Substitutions in a minibinder against a Pseudoclavibacter DNA-binding protein

The target is a DNA-binding protein (modular protein) from an unclassified Pseudoclavibacter, possibly one domain of it, with the sequence: MPRMLAQTTEIGLMGQDRGMTRLTDDELLTTGQAAALLNMQSSTLRNWKYLDVKDDGHRGPKATKVGRLVRYRLSDIEAWIAEQNS

The starting design is a 74-residue minibinder with the sequence: LEELKRKLRNNRQMYRNQVAITRRARRRAAQAPGTPEGERLLRTAANAERISRHLKSIIETLEREIEELERELQ

Predicted structure:
Amino acid sequence: MPRMLAQTTEIGLMGQDRGMTRLTDDELLTTGQAAALLNMQSSTLRNWKYLDVKDDGHRGPKATKVGRLVRYRLSDIEAWIAEQNS
Amino acid sequence: LEELKRKLRNNRQMYRNQVAITRRARRRAAQAPGTPEGERLLRTAANAERISRHLKSIIETLEREIEELERELQ
């Protein structure tokens, strides 16, 4: 199911100059942005991340660290949504 | 059956939320065309719309599964 958005990306550099939006699906969102998309409070998402790290769980979407900052890839959010319905 | 219905309700609610986010962000972006804020709002709308399409597919699958199971259970 997740593969039907196949936009041709063989010329991968073409989209980088257009405001960082290109054929890659890996936009990085802040915790607040991710929580808003999931219609939940940021505190819930932060708590889930804390607990998931502590017990190697999967309550929320996979978090990505950029330096010390916590970010969420849009593709990881979509994967989590799909997993909740599998 | 009841688990599938619960999933359907949850996904329908999330879908409605994404549609609302998409529409609101587009309206706000139209008030600030060509600005950095307007561009961020367009990206917000695009992200929400992408998630809504994913949810729509999930919803259609759940609806089909529920109908099949209800028919079998009578």
């Amino acid at each position: 199911m997740p593969r039907m958005l196949a936009q041709t990306t063989e010329i991968g550099l073409m989209g980088q100059d257009r405001g960082m939006t290109r054929l890659t699906d890996d936009e990085l969102l802040t915790t607040g942005q991710a929580a808003a998309l999931l219609n939940m409070q940021s505190s819930t998402l932060r708590n889930w991340k804390y607990l998931d790290v502590k017990d190697d769980g999967h309550r929320g979407p996979k978090a990505t660290k950029v330096g010390r900052l916590v970010r969420y890839r849009l593709s990881d959010i979509e994967a989590w949504i799909a997993e909740q319905n599998s | 059956l009841e688990e599938l219905k619960r999933k359907l309700r949850n996904n329908r609610q999330m879908y409605r939320n994404q549609v609302a986010i998409t529409r609101r962000a587009r309206r706000r972006a139209a008030q600030a065309p060509g600005t950095p804020e307007g561009e961020r709002l367009l990206r917000t709308a695009a992200n929400a719309e992408r998630i809504s399409r994913h949810l729509k597919s999930i919803i259609e699958t759940l609806e089909r599964e529920i109908e099949e199971l209800e028919r079998e259970l009578q």

The target site combines hydrophobic residues (Leu37, Leu74, Ile81) with acidic ones (Asp25, Glu27, Glu78) and a polar chain end (Asn85, Ser86). The binder's first helix reaches Leu37, Asn39, Ile81 and the chain end, while its second mainly covers Leu74 and the acidic residues. All structures and outcomes here are computed predictions, and none has been checked by experiment.

Round 1 makes K7L and I51F in the starting design. The predicted affinity conferred by the pair falls far below that of the start. Binder Lys7 had rested on target Asn85 and hydrogen-bonded to the Ser86 backbone, while binder Ile51 lay against target Leu74 and Glu78. The variant cannot be placed reliably on the target. A lost hydrogen bond or a crowded ring could be responsible, but the two are not separated.

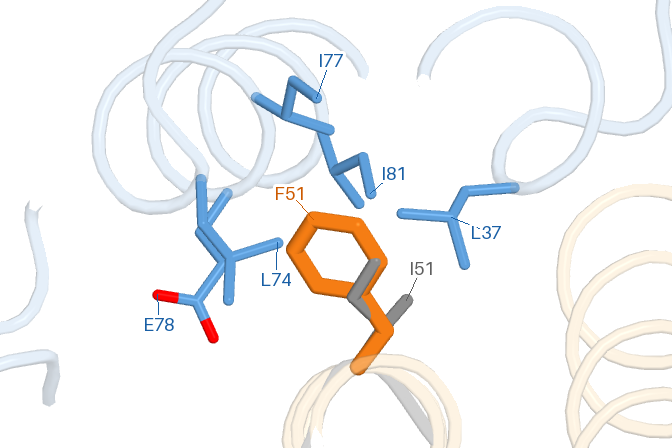
I51F is shown with the old side chain in gray, the new one in orange, and target Leu37, Leu74, Ile77, Glu78 and Ile81 in blue. These views use one predicted model apiece and draw its polar contacts as dashes; the discussion ignores those that don't recur across predictions.

Round 2 combines I21M and H54F. As modelled, this variant may well bind more tightly than the start, and it becomes the running best. Binder Ile21 only grazed target Ala36, whereas Met21 lies against Leu37. On the binder's second helix, His54 met only target Glu78, while Phe54 also covers Ile81 and Ala82. Binder Arg50 gains a salt bridge to target Asp26. Broader hydrophobic contact probably helps, though this round cannot divide the credit.

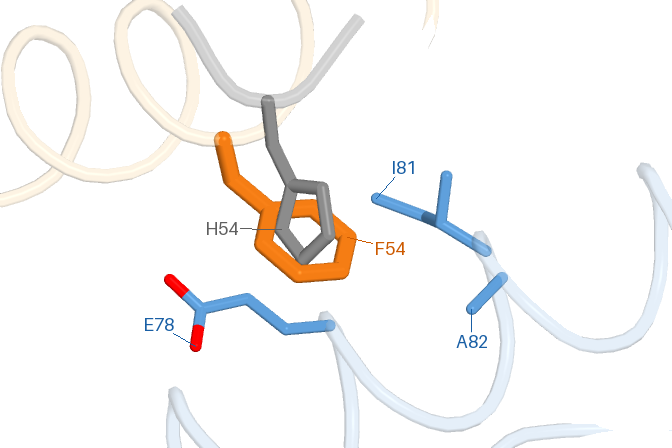
H54F is shown with target Glu78, Ile81 and Ala82.

In round 3, swapping in N47F is predicted to leave a much weaker binder than the running best. Binder Asn47 hydrogen-bonds to target Glu27 and touches Leu74. Phenylalanine instead lies against Glu27, Leu29 and Leu37, and the bridge from binder Arg50 to target Asp26 disappears. A large, wholly nonpolar ring seems a poor neighbor for the Glu27 carboxylate, even with leucines in reach.

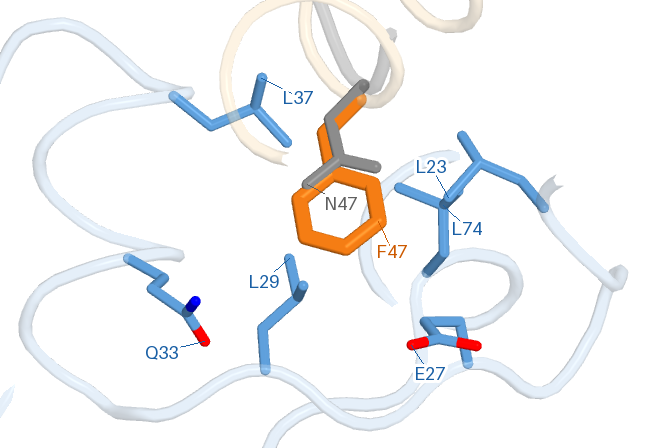
N47F is shown with target Leu23, Glu27, Leu29, Gln33, Leu37 and Leu74.

Round 4 tests F54I. Were the binder to take it on, the expected result would be a loss of binding. Isoleucine keeps the contact with target Glu78 but gives up Ile81 and Ala82, although binder Ile51 now reaches Ile81. Hydrophobicity alone appears insufficient, since the shorter, branched side chain spans less of the target helix than the ring does.

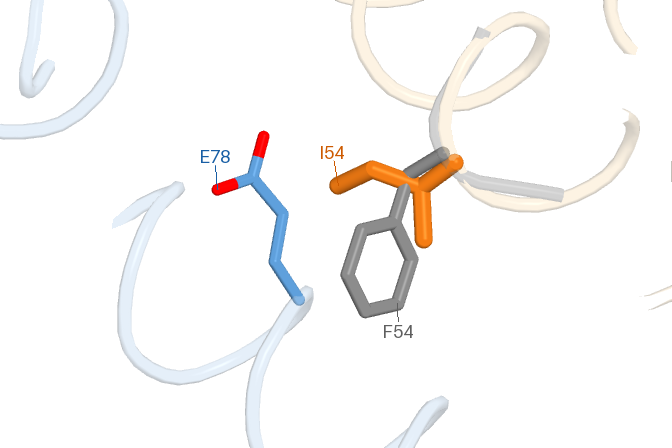
F54I is shown beside target Glu78.

Round 5 pairs N11Y with N47Y. The computed affinity they confer trails that of the running best. Binder residue 11 trades its hydrogen bond to target Asn85 for one to the Ala82 backbone. Binder Tyr47 loses the bond to target Glu27 and spreads over Leu23, Glu27, Leu29 and Leu37. The binder shifts, gaining contacts around target Leu23 while its Ile51 leaves Glu78 and its Phe54 leaves Ile81. The new contacts apparently do not repay the old, and neither tyrosine can be blamed alone.

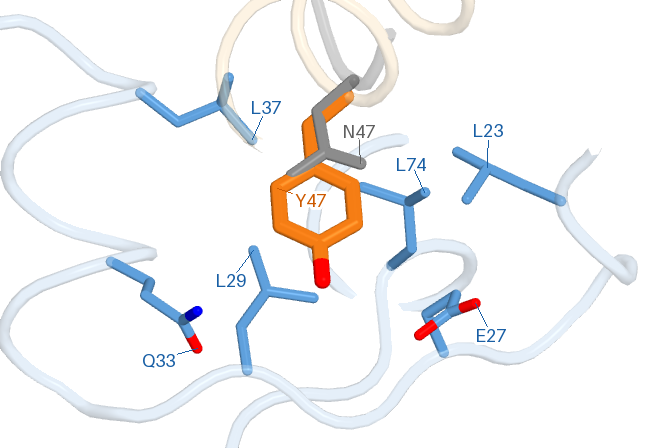
N47Y is shown with target Leu23, Glu27, Leu29, Gln33, Leu37 and Leu74.

Round 6 introduces N11Q. Taken alone, this variant may well bind less tightly than the running best, by prediction. Glutamine preserves the hydrogen bond that binder Asn11 makes to target Asn85 and adds packing there, while binder Ile51 picks up target Ile81. These contacts do not explain the decline.

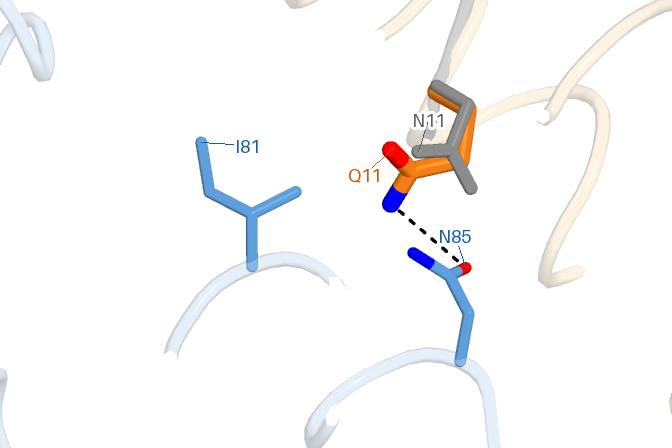
N11Q is shown with target Ile81 and Asn85.

In round 7, swapping in N47D and F54W is expected to leave a far weaker binder. No dependable bound arrangement emerges. Aspartate would put a negative charge where binder Asn47 bonds to target Glu27, and tryptophan may be too large for the place binder Phe54 occupies against target Glu78, Ile81 and Ala82. Either could account for the loss.

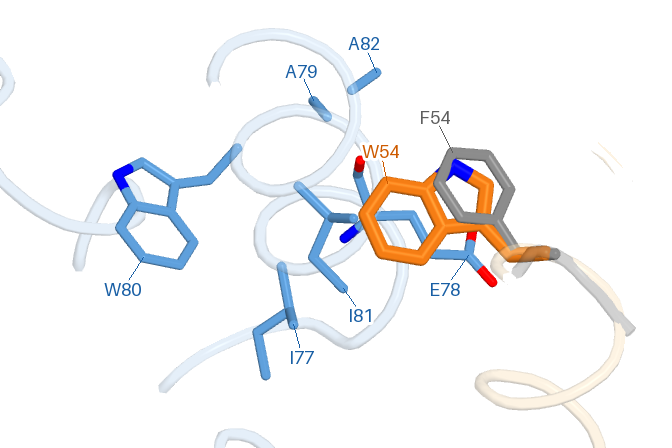
F54W is shown with the target stretch from Ile77 to Ala82.

Round 8 tests I51W. Were the binder to adopt it, the predicted result would be a large loss of binding. Binder Ile51 sits against target Leu74 and Glu78, and the tryptophan variant finds no convincing position on the target. The likely cause is too little room for a bulky ring, which would also fit the result with phenylalanine in round 1.

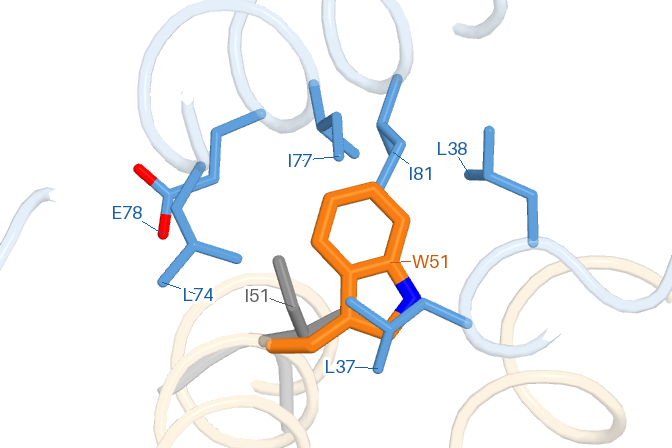
I51W is shown with target Leu37, Leu38, Leu74, Ile77, Glu78 and Ile81.

Round 9 makes A48D. The modelled affinity it confers trails that of the running best by a wide margin. Both alanine and aspartate only brush target Leu37, but binder Met21 loses its contact with that leucine and binder Arg43 loses its salt bridge to target Glu27. A carboxylate is costly to shield from water, and placing one beside a hydrophobic patch may unsettle the neighboring contacts.

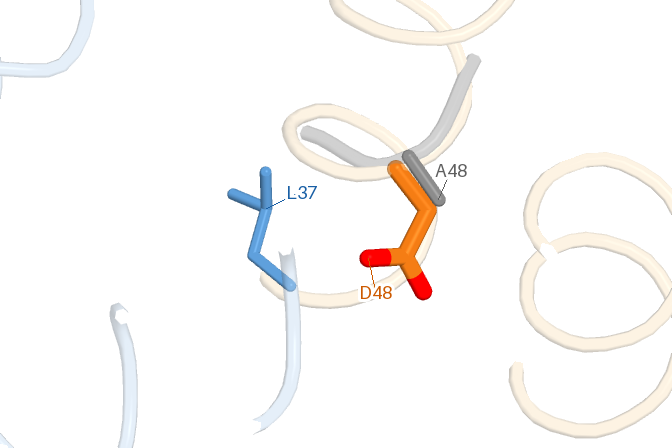
A48D is shown beside target Leu37.

Round 10 restores the original histidine with F54H. On its own, this variant may well bind less tightly than the running best, according to the computation. His54 retains target Glu78 but lets go of Ile81 and Ala82, and the binder shifts, losing the bridge from its Arg50 to target Asp26. Because binder Met21 is still present, this comparison isolates a benefit of Phe54, probably from its larger nonpolar face.

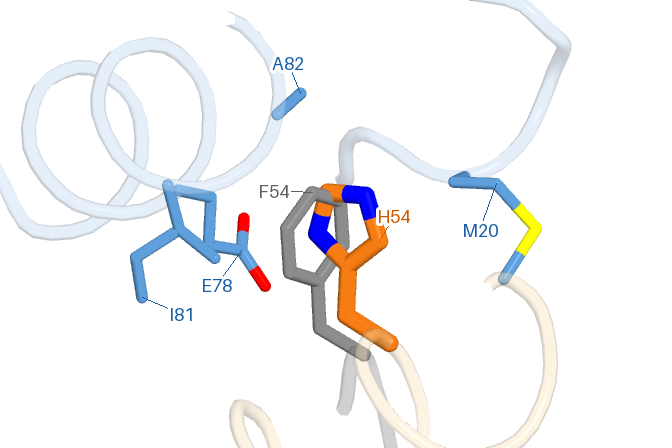
F54H is shown with target Met20, Glu78, Ile81 and Ala82.

In round 11, swapping in K7Q is predicted to leave a much weaker binder. Binder Lys7 engages target Asn85 and the Ser86 backbone, whereas the glutamine variant has no well-defined placement. Glutamine can donate hydrogen bonds but is shorter and uncharged, which suggests that reach or positive charge matters at the end of the target chain.

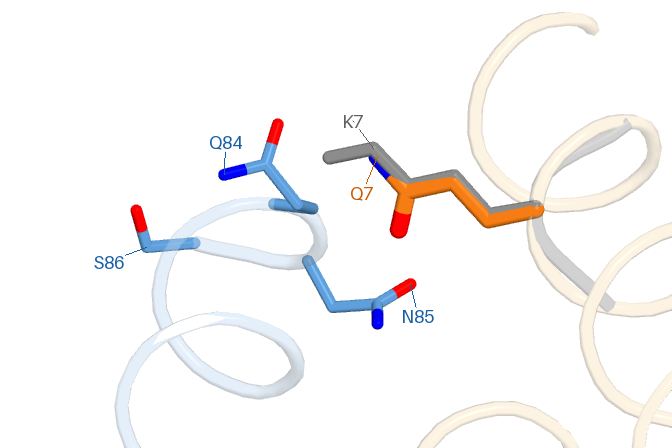
K7Q is shown with target Gln84, Asn85 and Ser86.

Round 12 tests R50L. Were the binder to carry it, the computed result would be a severe loss of binding. Binder Arg50 forms salt bridges with target Asp26 and Glu78, bonds to the Asp25 backbone and lies along Leu74. Leucine makes only glancing contact with Leu74 and Glu78. This acidic part of the site seems to call for a long, positively charged side chain.

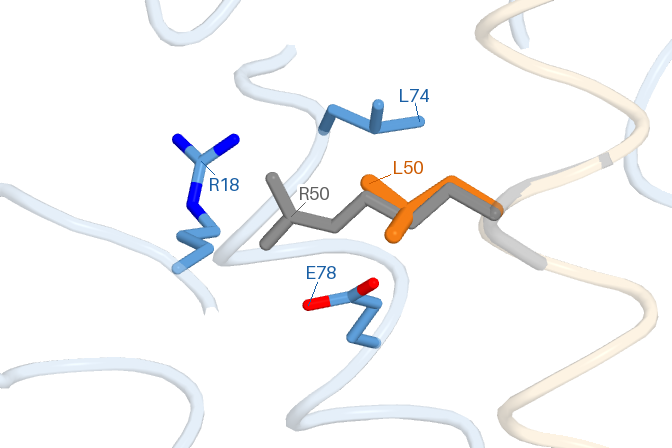
R50L is shown with target Arg18, Leu74 and Glu78.

Round 13 combines M14E and F54L. The predicted affinity they confer lies far below that of the running best, and the bound structure is too uncertain to give contacts. Binder Met14 lightly touches target Leu38 and Ile81, so glutamate would bring charge into hydrophobic surroundings. Leucine may also cover less of target Ile81 and Ala82 than binder Phe54 does. Their separate effects are unknown.

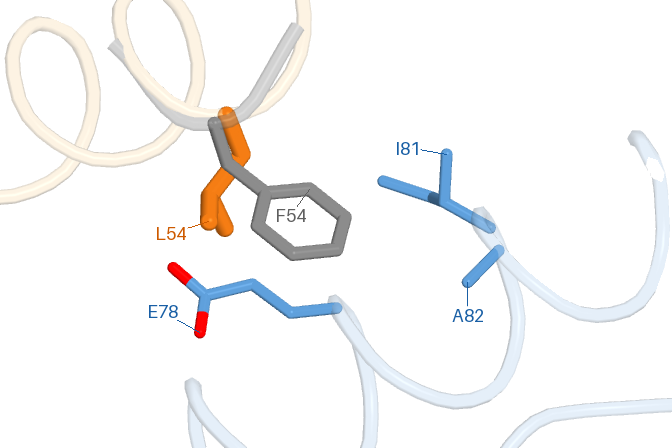
F54L is shown with target Glu78, Ile81 and Ala82.

Round 14 introduces S57G. Taken alone, this variant is modelled as likely to bind more tightly than the running best, and it is carried forward with Met21 and Phe54. Neither serine nor glycine at this position in the binder's second helix makes lasting contact with the target. Glycine usually destabilizes a helix, and the contacts offer no reason for the gain.

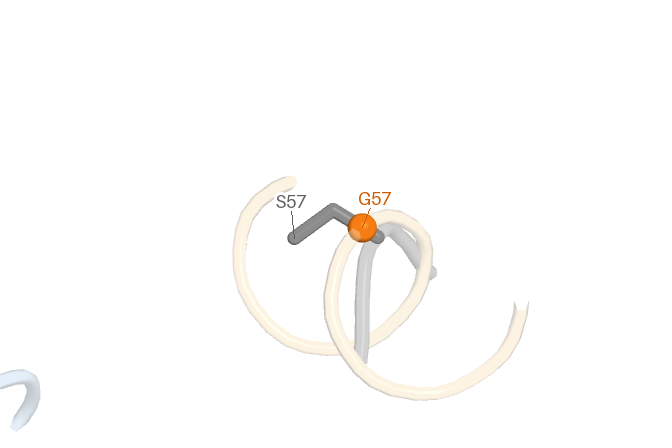
S57G is shown with no target residue near enough to draw.

In round 15, swapping in K7R is expected to leave a weaker binder than the new running best. Arginine still rests on target Asn85, but the hydrogen bond moves from the backbone of Ser86 to that of Asn85, and binder Arg50 loses its bridge to target Asp26. Positive charge alone is evidently not enough, and the compact amino group of lysine may fit the chain end better.

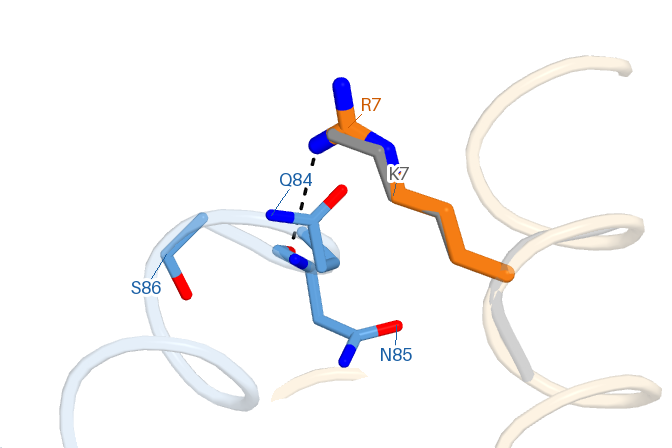
K7R is shown with target Gln84, Asn85 and Ser86.

Round 16 tests M21L. Were the binder to take it on, the modelled result would be a loss of binding. Both side chains lie against target Leu37, so the contacts do not distinguish them. Unbranched, flexible methionine may simply follow that surface more closely.

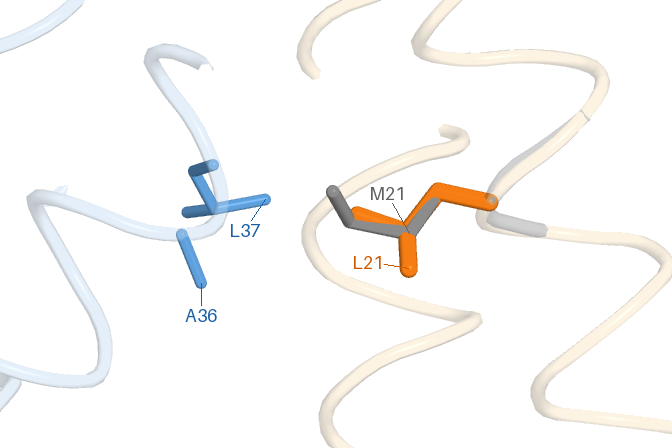
M21L is shown with target Ala36 and Leu37.

Round 17 makes Q18N. The predicted affinity it confers far exceeds that of the running best, and the substitution is kept. Binder Asn18 preserves glutamine's hydrogen bond to the backbone of target Leu37 and also packs against that residue. Along the binder's first helix, Met14 gains contact with target Leu38, Asn17 bonds to target Asn39, and Met21 reaches target Ala36. The shorter amide plausibly draws this helix closer, outweighing binder Arg50's lost bridge to target Asp26 and lost packing on Glu78.

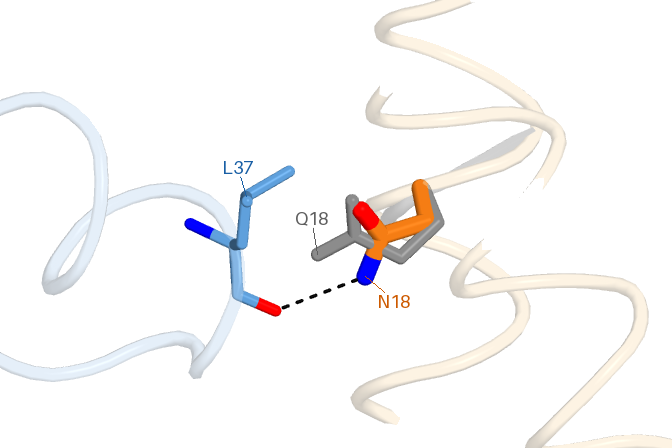
Q18N is shown beside target Leu37.

Round 18 introduces N47H. By prediction, this variant may well bind about as tightly as the running best, which keeps Asn47. Histidine gives up the hydrogen bond to target Glu27 but lies against Glu27, Leu29 and Leu37 and, unlike phenylalanine or tyrosine, retains Leu74. Binder Arg43 loses its bridge to target Glu27, and binder Ile58 leaves target Ile81. Gains and losses appear to cancel, suggesting that a small polar ring is tolerated.

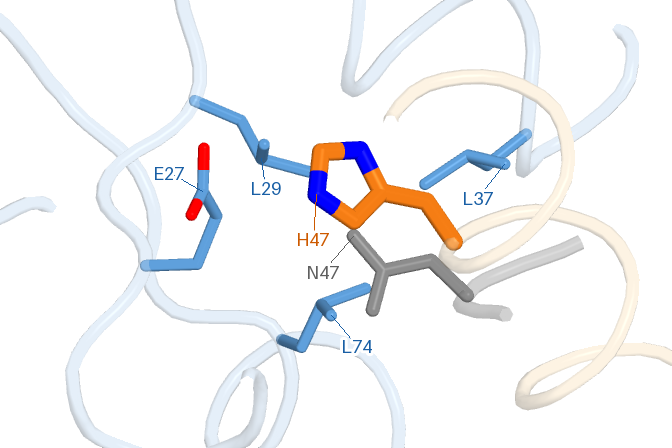
N47H is shown with target Glu27, Leu29, Leu37 and Leu74.

The best design overall comes from round 17, carries Q18N, I21M, H54F and S57G, and is predicted to bind far better than the start through a confidently modelled interface. Its sequence is: LEELKRKLRNNRQMYRNNVAMTRRARRRAAQAPGTPEGERLLRTAANAERISRFLKGIIETLEREIEELERELQ

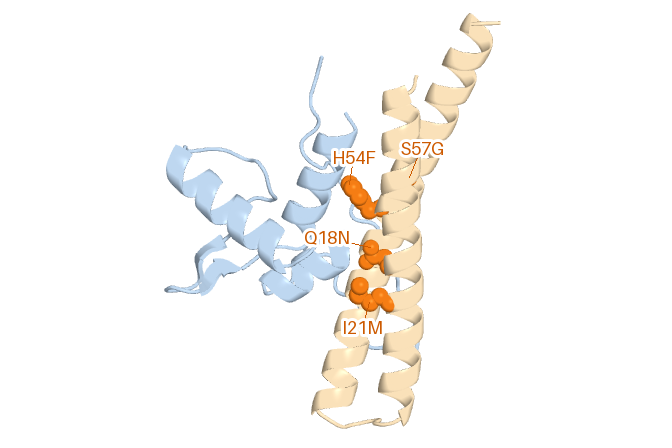
The whole final complex is shown with the target in pale blue, the binder in pale orange, and the side chains that differ from the start as orange spheres.

On the binder's first helix, the predictions favor polar side chains of particular lengths: Lys7 at target Asn85 and Ser86, and asparagine over glutamine at both position 11, facing target Asn85, and position 18, facing the target Leu37 backbone. Binder Asn17 adds a hydrogen bond to target Asn39, while binder Met14 and Met21 provide flexible nonpolar cover for target Ala36 to Leu38.

On the second helix, they favor Arg50 against target Glu78, accompanied by binder Arg43 at target Glu27, and a modest polar residue, asparagine or histidine, at position 47. Binder Ile51 fits among target Leu37, Leu74 and Glu78, and binder Phe54 spans target Glu78, Ile81 and Ala82, with binder Leu55 and Ile58 also meeting Ile81. Glycine is preferred to serine at position 57 for reasons that remain unclear. The predictions argue against replacing binder Lys7 or Arg50, placing large rings at positions 47 or 51, shrinking Phe54, and putting an acidic side chain at position 48 beside target Leu37.